# Mutating an antibody against a nucleotidyl transferase domain

An arginine stands on a helix at the heart of this site, with leucines and an isoleucine to one side and glutamates to the other. It belongs to our target, a polymerase nucleotidyl transferase domain-containing protein from Candidatus Uhrbacteria.

Target sequence: MTINEIRNRTKPVFAVNNVTFAGVFGSVARGEGTPSSDIDLLVALRGRRSLLDLIRLQRELEEVLQHRVDLIPIDSLHPRVKPQAMAELCDIYGQRPAL

Starting antibody Fv: VH: EVQLVQSGAEVKKPGASVKVSCKASGYTFTSYFMYWVRQAPGQGLEWIGEILPEYGLSNFNEKFKSRATLTVDTSTSTAYLELSSLRSEDTAVYYCARGLQFDYWGQGTLVTVSS VL: DIQMTQSPSSLSASVGDRVTITCKASQNNFYYSAWFQQKPGKAPKGLIRSGSTLFSGVPSRFSGSGSGTDFTLTISSLQPEDFATYYCQQRGNSSTTFGQGTKVEIK

Predicted starting complex, target first:
């Protein structure tokens, strides 16, 4: 699945869930994805969200993409992973937040 | 084939509790939200709450939050709604429905609350 | 909490008529809107999900449309099996609300 296909399919879901930014990272962003690859998404959300709300959003994204999604809030990104994730990040929705 | 099979009709007195079951088959039970909806005689559909079976996390319509409990048994792929402190206006058909899209519904369970 | 107003509450129509049912919601969430059909004594059945996508097996005479807080169900040519009650639904971030229903009766 291409980045453009991901962008098009996910846009309606982000729009209604107060997502202010989303980007693809990981193997799909590097062009190394396979048909079975998870789609790694980095998101920024307006306001506070419960764990249930985040899981619901993840399941909604999985439904429109027909792939497993690893949904990570940008402020929860592990420090060890953050440099590579940010370097390879492909913006698909909204405006990338300032560091 | 996806199926949701609910427990049989119940007759209760005011102040009692009822527990309705919804046994799922034909899909991975933990992969989908389960919703509970009711319909009073001659009335429309009213959402009660949702549960995510994988984690047992639930959320409720504020109207029911103090009296409703949603649980699951993942070993039997069964969801449960318990409603306490029953009143006559709780007389309704209670439905379970699968997933964010409500794509499959149980057959409904009539709960009658009368003196 | 989502407030929803469905109109009309009932209508009479003939086979072959074009029927339109409208819902207005308090939130702009078209992609999380849906339509359900219910016949007496039966569980609801999904018609339209995600605003305009047909559920599997639903005839193409059914369509969903809308923008902002308004959304509609259209039956382009009413058939005898379409006499039922129709409910709109919208799922919000932490809630789900159904419209009051529209009973479609044969004229």
């Amino acid at each position: 699945m291409t980045i453009n296909e991901i962008r098009n399919r996910t846009k309606p879901v982000f729009a209604v869930n107060n997502v202010t930014f989303a980007g693809v990272f990981g193997s799909v962003a590097r062009g190394e994805g396979t048909p079975s690859s998870d789609i790694d998404l980095l998101v920024a959300l307006r306001g506070r969200r419960s764990l249930l709300d985040l899981i619901r959003l993840q399941r909604e994204l999985e439904e429109v993409l027909q792939h497993r999604v690893d949904l990570i809030p940008i402020d929860s990104l592990h420090p060890r992973v953050k440099p590579q994730a940010m370097a390879e990040l492909c913006d698909i929705y909204g405006q990338r937040p300032a560091l | 084939e996806v199926q949701l099979v609910q427990s049989g009709a119940e007759v209760k007195k005011p102040g009692a509790s009822v527990k309705v079951s919804c046994k799922a088959s034909g899909y991975t039970f933990t992969s989908y939200f389960m919703y509970w909806v009711r319909q009073a005689p001659g009335q429309g559909l009213e959402w009660i709450g949702e549960i995510l079976p994988e984690y047992g996390l639930s959320n409720f319509n504020e109207k029911f939050k103090s009296r409703a409990t949603l649980t699951v048994d993942t070993s039997t792929s069964t969801a449960y709604l318990e409603l306490s402190s029953l009143r006559s206006e709780d007389t309704a058909v209670y439905y379970c429905a699968r997933g964010l899209q409500f794509d499959y519904w149980g057959q409904g369970t009539l709960v009658t609350v009368s003196s | 909490d989502i407030q929803m107003t469905q109109s009309p509450s009932s209508l009479s129509a003939s086979v072959g008529d074009r029927v339109t049912i409208t819902c207005k919601a308090s939130q702009n969430n078209f992609y999380y809107s849906a339509w359900f059909q219910q016949k007496p004594g039966k569980a609801p059945k999904g018609l339209i999900r995600s605003g305009s996508t047909l559920f599997s097996g639903v005839p193409s005479r059914f369509s969903g449309s809308g923008s902002g807080t308004d959304f509609t169900l259209t039956i382009s040519s009413l058939q005898p099996e379409d006499f039922a009650t129709y409910y709109c639904q919208q799922r919000g971030n932490s809630s789900t609300t159904f419209g009051q229903g529209t009973k479609v009766e044969i004229k």

Every structure and binding effect here is computed rather than measured. Numbering is sequential along each chain. Antibody residues are marked VH or VL, and unmarked residues, such as that arginine, R56, belong to the target. Each design is compared with the parent sequence, the best one so far.

## VL Y32->Q

Carrying VL Y32->Q, the binder is about unchanged in predicted binding. This CDR-L1 tyrosine lies against V16 and E60 and hydrogen-bonds to the glutamate. Glutamine keeps only V16, suggesting that the link to E60 is dispensable here. The parent sequence stays.

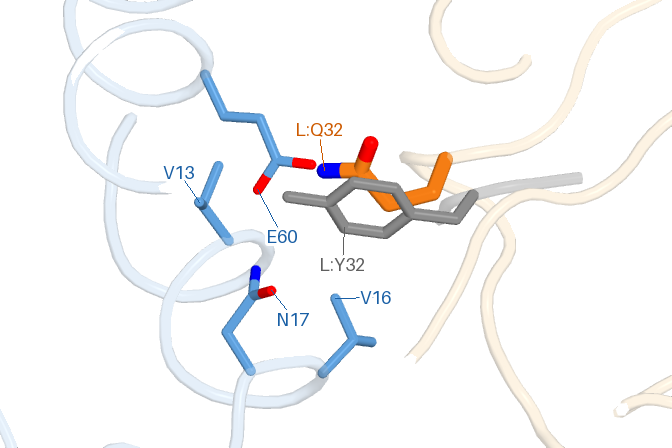
VL Y32->Q beside V13, V16, N17 and E60, with the old side chain gray, the new one orange and target residues blue. These views use one predicted model apiece and draw its polar contacts as dashes; the text counts only contacts that most of the models share.

## VH L52->F

VH L52->F seems to help binding in the model. In CDR-H2, leucine touches I55, while phenylalanine also reaches R59. VH F33 gains contact with I55, and VH E54 loses its salt bridge to R59. A broad ring against isoleucine and arginine apparently outweighs that ion pair. The mutation is carried forward.

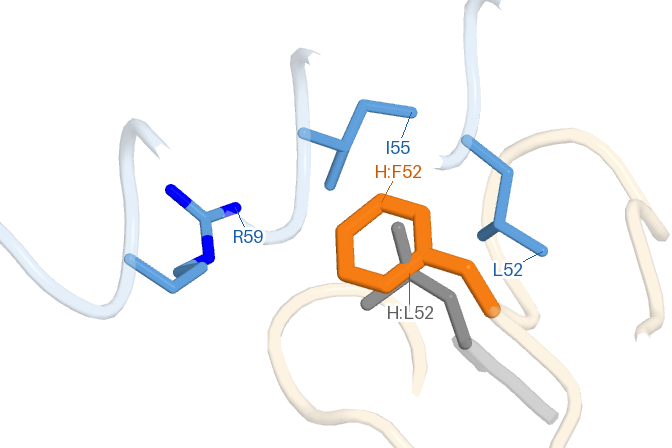
VH L52->F with target L52, I55 and R59.

## VH L100->K + VL Y31->D

What VH L100->K + VL Y31->D does is sharply reduce predicted binding. The CDR-H3 leucine rests on R59 and E60, and the CDR-L1 tyrosine on P12. With charges replacing both, the complex cannot be placed reliably. Either mutation could be responsible, and neither is kept.

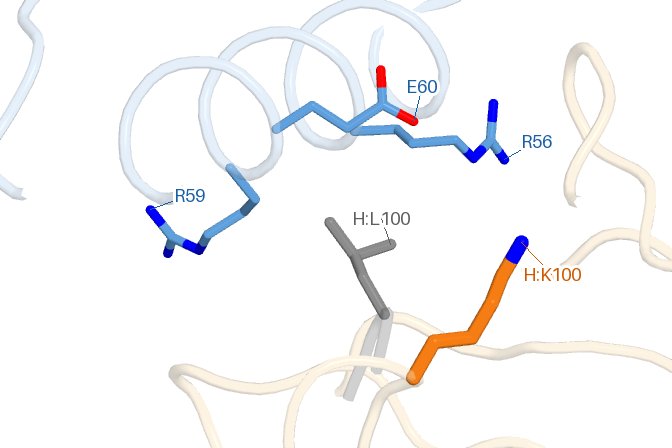
VH L100->K, laid onto the earlier pose, with R56, R59 and E60.

## VL Y31->S

For VL Y31->S, the computed binding outlook is positive. Tyrosine's contact with P12 gives way to a serine that touches V13 and hydrogen-bonds to E60. VL S50 gains a hydrogen bond to E63, while VL Y32 releases V16 and E60. A small hydroxyl side chain plausibly lets the loop settle against the acidic face. Serine joins the parent sequence.

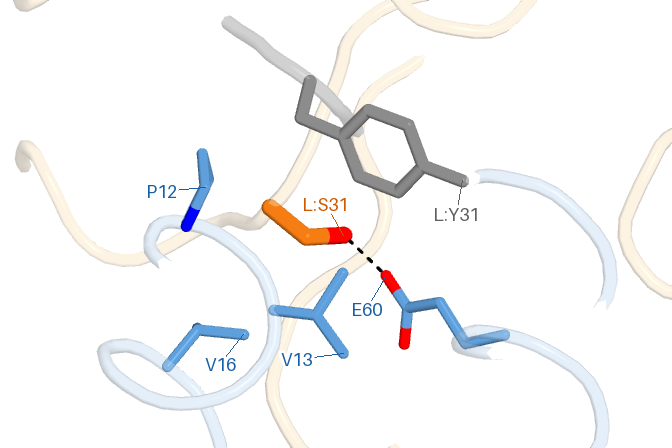
VL Y31->S with P12, V13, V16 and E60, the old binder laid onto the new pose.

## VL S31->G + VL G92->N

If VL S31->G + VL G92->N is engineered in, the target is expected to find a looser partner. Glycine gives up V13 and E60, while in CDR-L3 a faint touch on V16 becomes one on R56. VL Y32 engages V16, N17 and E60, but the VL S50 bond to E63 disappears. Losing the hydroxyl may matter, though the mutations are not separated. Both are dropped.

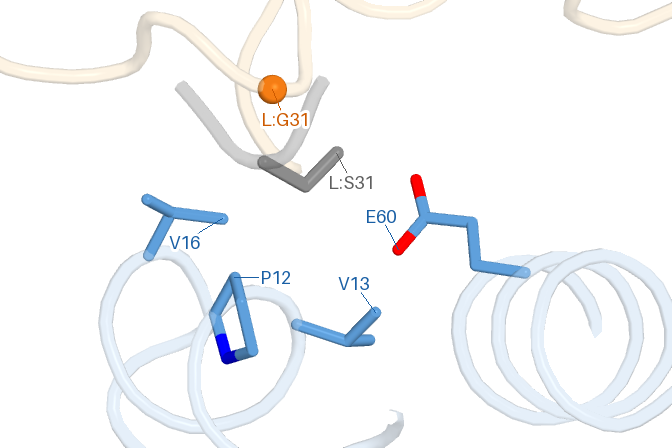
VL S31->G with P12, V13, V16 and E60.

## VL N29->A + VL N93->S

Predicted affinity following VL N29->A + VL N93->S turns out much lower. Both asparagines, in CDR-L1 and CDR-L3, only graze the target. Alanine still brushes V16, and serine adds a backbone hydrogen bond to R56. VL Y32 regains V16 and E60, but VH Y55 leaves L51, VH L57 leaves L52, and VL S50 leaves E63. The asparagines may support loop shape, and both stay.

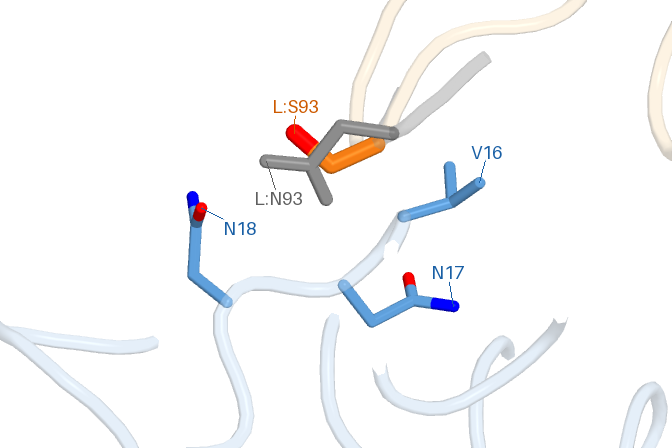
VL N93->S with V16, N17 and N18.

## VL S50->Y

With VL S50->Y, the binder is roughly level with the parent sequence in modelled binding. The CDR-L2 serine bonds to E63, whereas tyrosine spreads over P12, V13, V16 and E60, hydrogen-bonding to the last. The pose shifts: VH L100 reaches R56 and VH Q101 bonds to E60, but the VL R49 salt bridge to E63 breaks. Gains and losses seem to cancel, and serine stays.

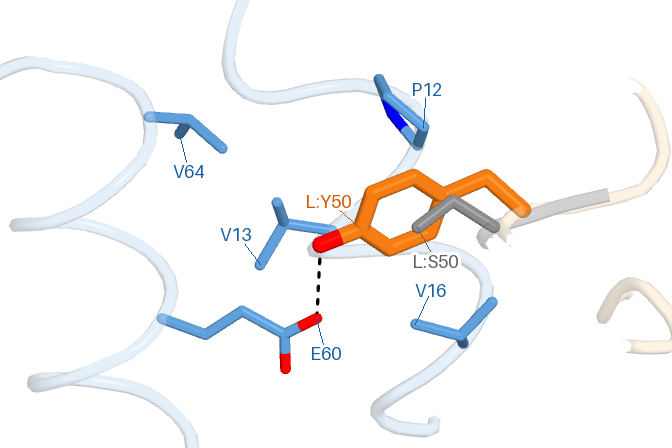
VL S50->Y with P12, V13, V16, E60 and V64, the old binder laid onto the new pose.

## VH S31->H

VH S31->H seems to hurt predicted binding badly. This CDR-H1 serine hydrogen-bonds to R59 through its backbone. Histidine scarcely reaches R59, and VH F52 loses that arginine too, although VL Y32 regains V16 and E60. The rigid ring may disturb how R59 is held. Histidine is not kept.

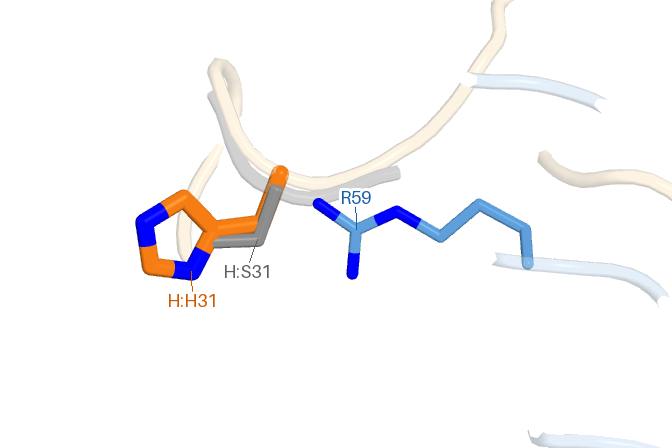
VH S31->H with R59.

## VH F33->V

The effect of VH F33->V is a steep fall in computed binding. This CDR-H1 ring covers L52, I55, R56 and R59, while valine holds no stable contact. The pose shifts, bringing VH F52 onto L52 and R56, but the VH S31 bond to R59 and the CDR-H2 contacts with L51 go. Valine is probably too short to span the helix face, so phenylalanine stays.

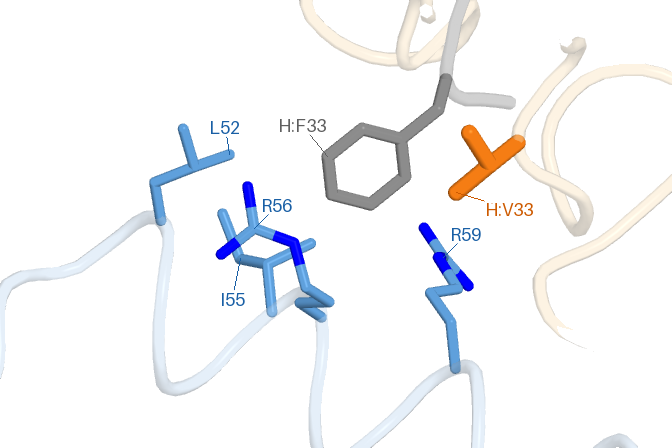
VH F33->V with target L52, I55, R56 and R59.

## VH S58->P + VL S31->N

For VH S58->P + VL S31->N, the predicted outlook is strongly negative. VH position 58, in CDR-H2, skims L52 before and after. Asparagine trades V13 and the E60 bond for P12, and VH F52 loses R59. Proline may strain the backbone, or asparagine may fit poorly. Neither is carried forward.

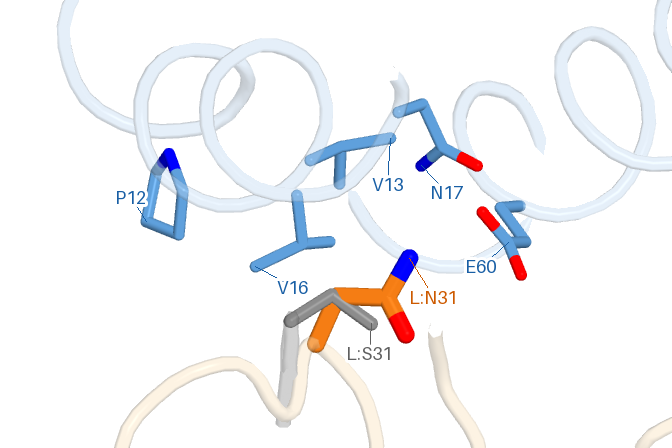
VL S31->N with P12, V13, V16, N17 and E60.

## VH S31->T + VL T96->I

Engineer in VH S31->T + VL T96->I, and the target is predicted to find a tighter partner. Threonine preserves the backbone bond to R59, and VL position 96, in CDR-L3, has no lasting target contact either way. VL R91 gains packing against E60. The contacts explain little, and neither mutation can take sole credit. Both enter the parent sequence.

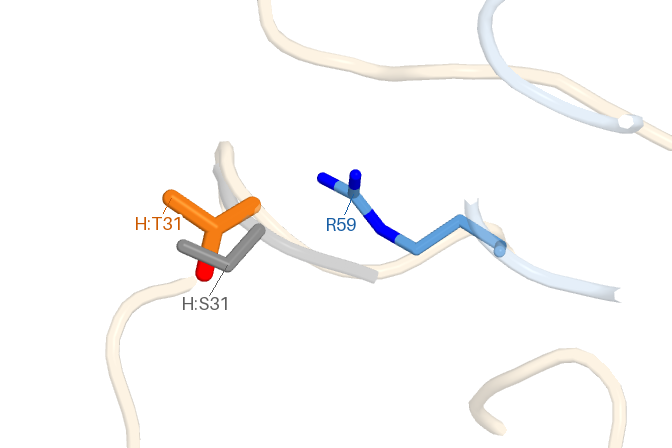
VH S31->T with R59.

## VL R49->N

Computed affinity after VL R49->N is far lower. This framework arginine forms a salt bridge with E63 and a hydrogen bond with Q66. Asparagine, shorter and neutral, keeps neither. VL S31 moves from V13 and E60 to V16, and VL S50 loses E63. The arginine appears to anchor its neighbours in this pose, and it stays.

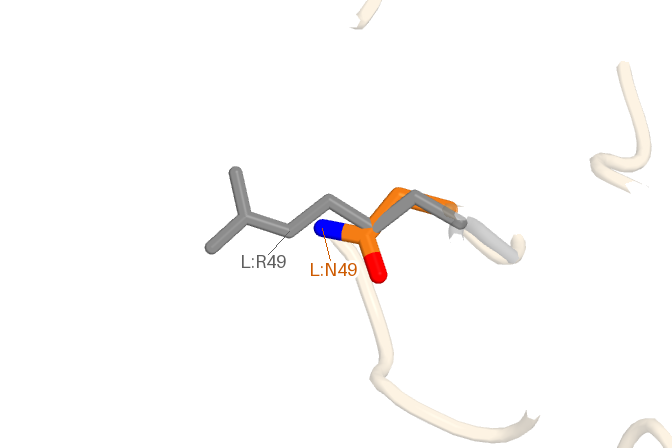
VL R49->N, the old binder laid onto the new pose, with no target residue near enough to draw.

## VH L57->M

Carrying VH L57->M, the binder is greatly impaired in predicted binding. Both side chains sit on L51 and L52 from CDR-H2, so the contacts do not explain the drop. Branched leucine may fit this nonpolar patch better than flexible methionine. Leucine is retained.

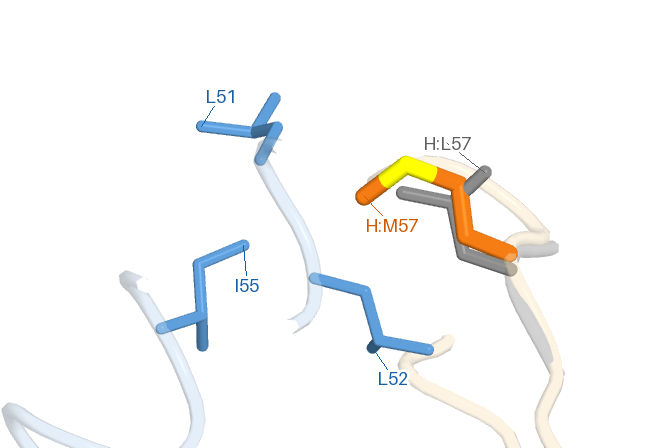
VH L57->M with target L51, L52 and I55.

## VH Q101->L

VH Q101->L seems to hurt modelled binding. In CDR-H3, glutamine only brushes E63, whereas leucine presses against it. Covering a carboxylate with a nonpolar group can cost it water without offering a hydrogen bond, which may explain the loss. Glutamine stays.

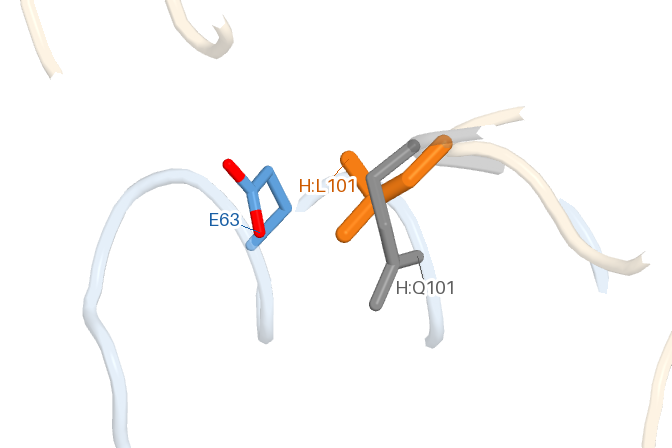
VH Q101->L with E63.

## VL S31->Y

What VL S31->Y does is reduce predicted binding. The restored tyrosine covers P12, V13, V16 and E60, but serine's hydrogen bond to E60 goes, as does VL R91 packing there. A well-placed bond seems worth more here than broader contact. Serine remains.

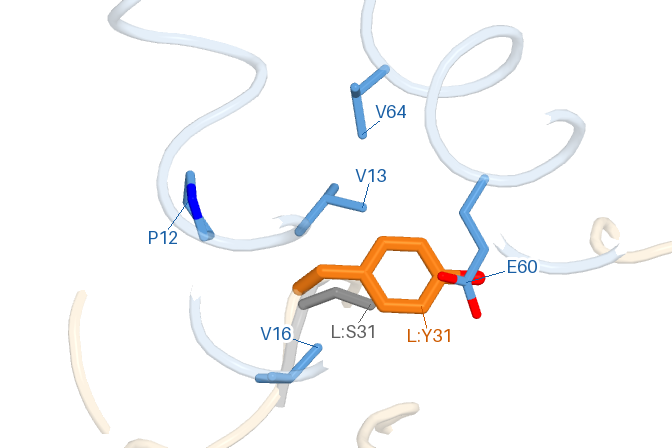
VL S31->Y with P12, V13, V16, E60 and V64.

## VL S31->D

For VL S31->D, the computed outlook is very poor. Aspartate holds neither V13 nor E60. VL S50 loses E63 and VL R91 loses its E60 packing, although VL S94 gains a bond to D53. Repulsion from E60 is a likely cause, and may also have affected the earlier design with aspartate here. Serine again stays.

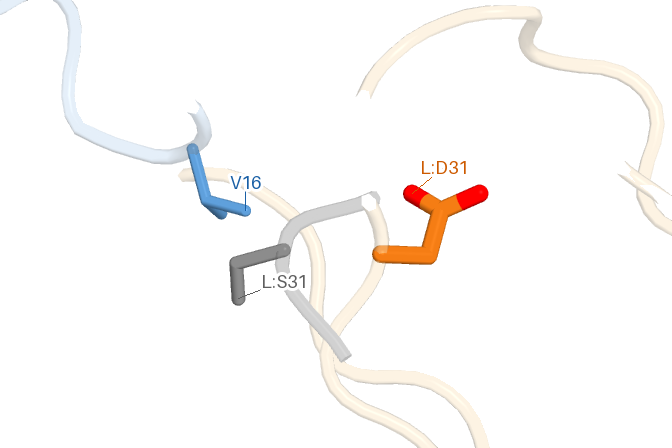
VL S31->D with V16, the old binder laid onto the new pose.

## VH F33->Y

With VH F33->Y engineered in, the target is expected to find a much looser partner. Phenylalanine sits against L52, I55, R56 and R59, but tyrosine yields no trustworthy pose. Taken with the valine result, this suggests a snug site that needs the ring yet cannot accommodate a hydroxyl. Phenylalanine is retained.

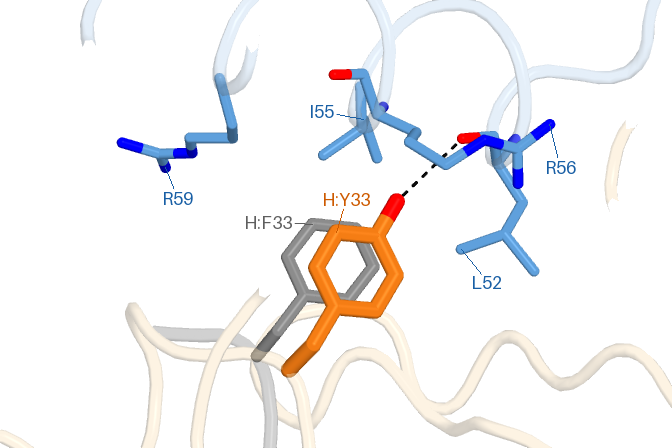
VH F33->Y with target L52, I55, R56 and R59.

## VH T31->K

Predicted affinity following VH T31->K turns out about the same. Lysine keeps the bond to R59, which uses the backbone. Since this long side chain is tolerated, histidine's penalty probably reflects shape more than size. Threonine stays.

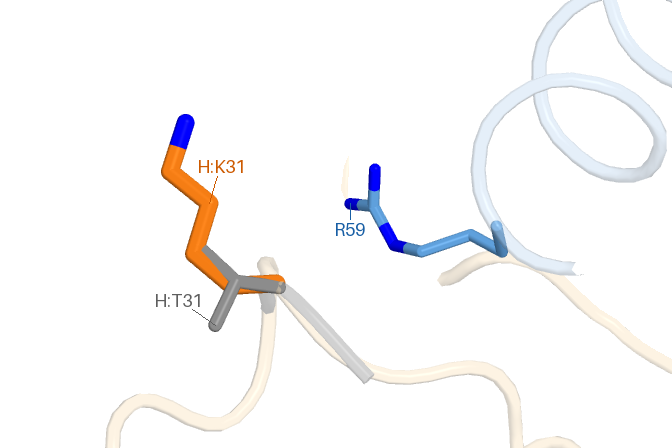
VH T31->K with R59.

## The resulting design

The best design carries VH S31->T + VH L52->F + VL Y31->S + VL T96->I. Its modelled interface is confident, and its predicted binding is far better than the starting antibody's.

Final sequence: VH: EVQLVQSGAEVKKPGASVKVSCKASGYTFTTYFMYWVRQAPGQGLEWIGEIFPEYGLSNFNEKFKSRATLTVDTSTSTAYLELSSLRSEDTAVYYCARGLQFDYWGQGTLVTVSS VL: DIQMTQSPSSLSASVGDRVTITCKASQNNFSYSAWFQQKPGKAPKGLIRSGSTLFSGVPSRFSGSGSGTDFTLTISSLQPEDFATYYCQQRGNSSITFGQGTKVEIK

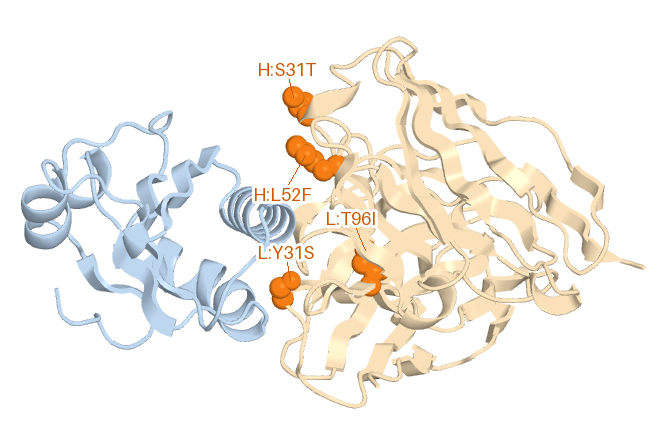
The final complex, with the target pale blue, the binder pale orange and side chains that differ from the start as orange spheres.

## What this target wants

Over L51, L52, I55 and the arginines R56 and R59, the predictions favor closely fitted nonpolar groups: phenylalanine at VH 33 and VH 52, and leucine at VH 57. VH Y55 and VH L100 extend this packing. VH E50 pairs with R56, and VH 31 needs a side chain that preserves its backbone bond to R59, as serine, threonine and lysine do.

On the acidic side, the predictions favor hydrogen-bond donors and positive charge: serine at VL 31 for E60, and arginine at VL 49 for E63 and Q66. VL 32 and VL 50 allow some variation.

They disfavor aspartate or tyrosine at VL 31, asparagine at VL 49, valine or tyrosine at VH 33, histidine at VH 31, methionine at VH 57 and leucine at VH 101. In these models, matching shape and polarity matters more than simply touching more of the target.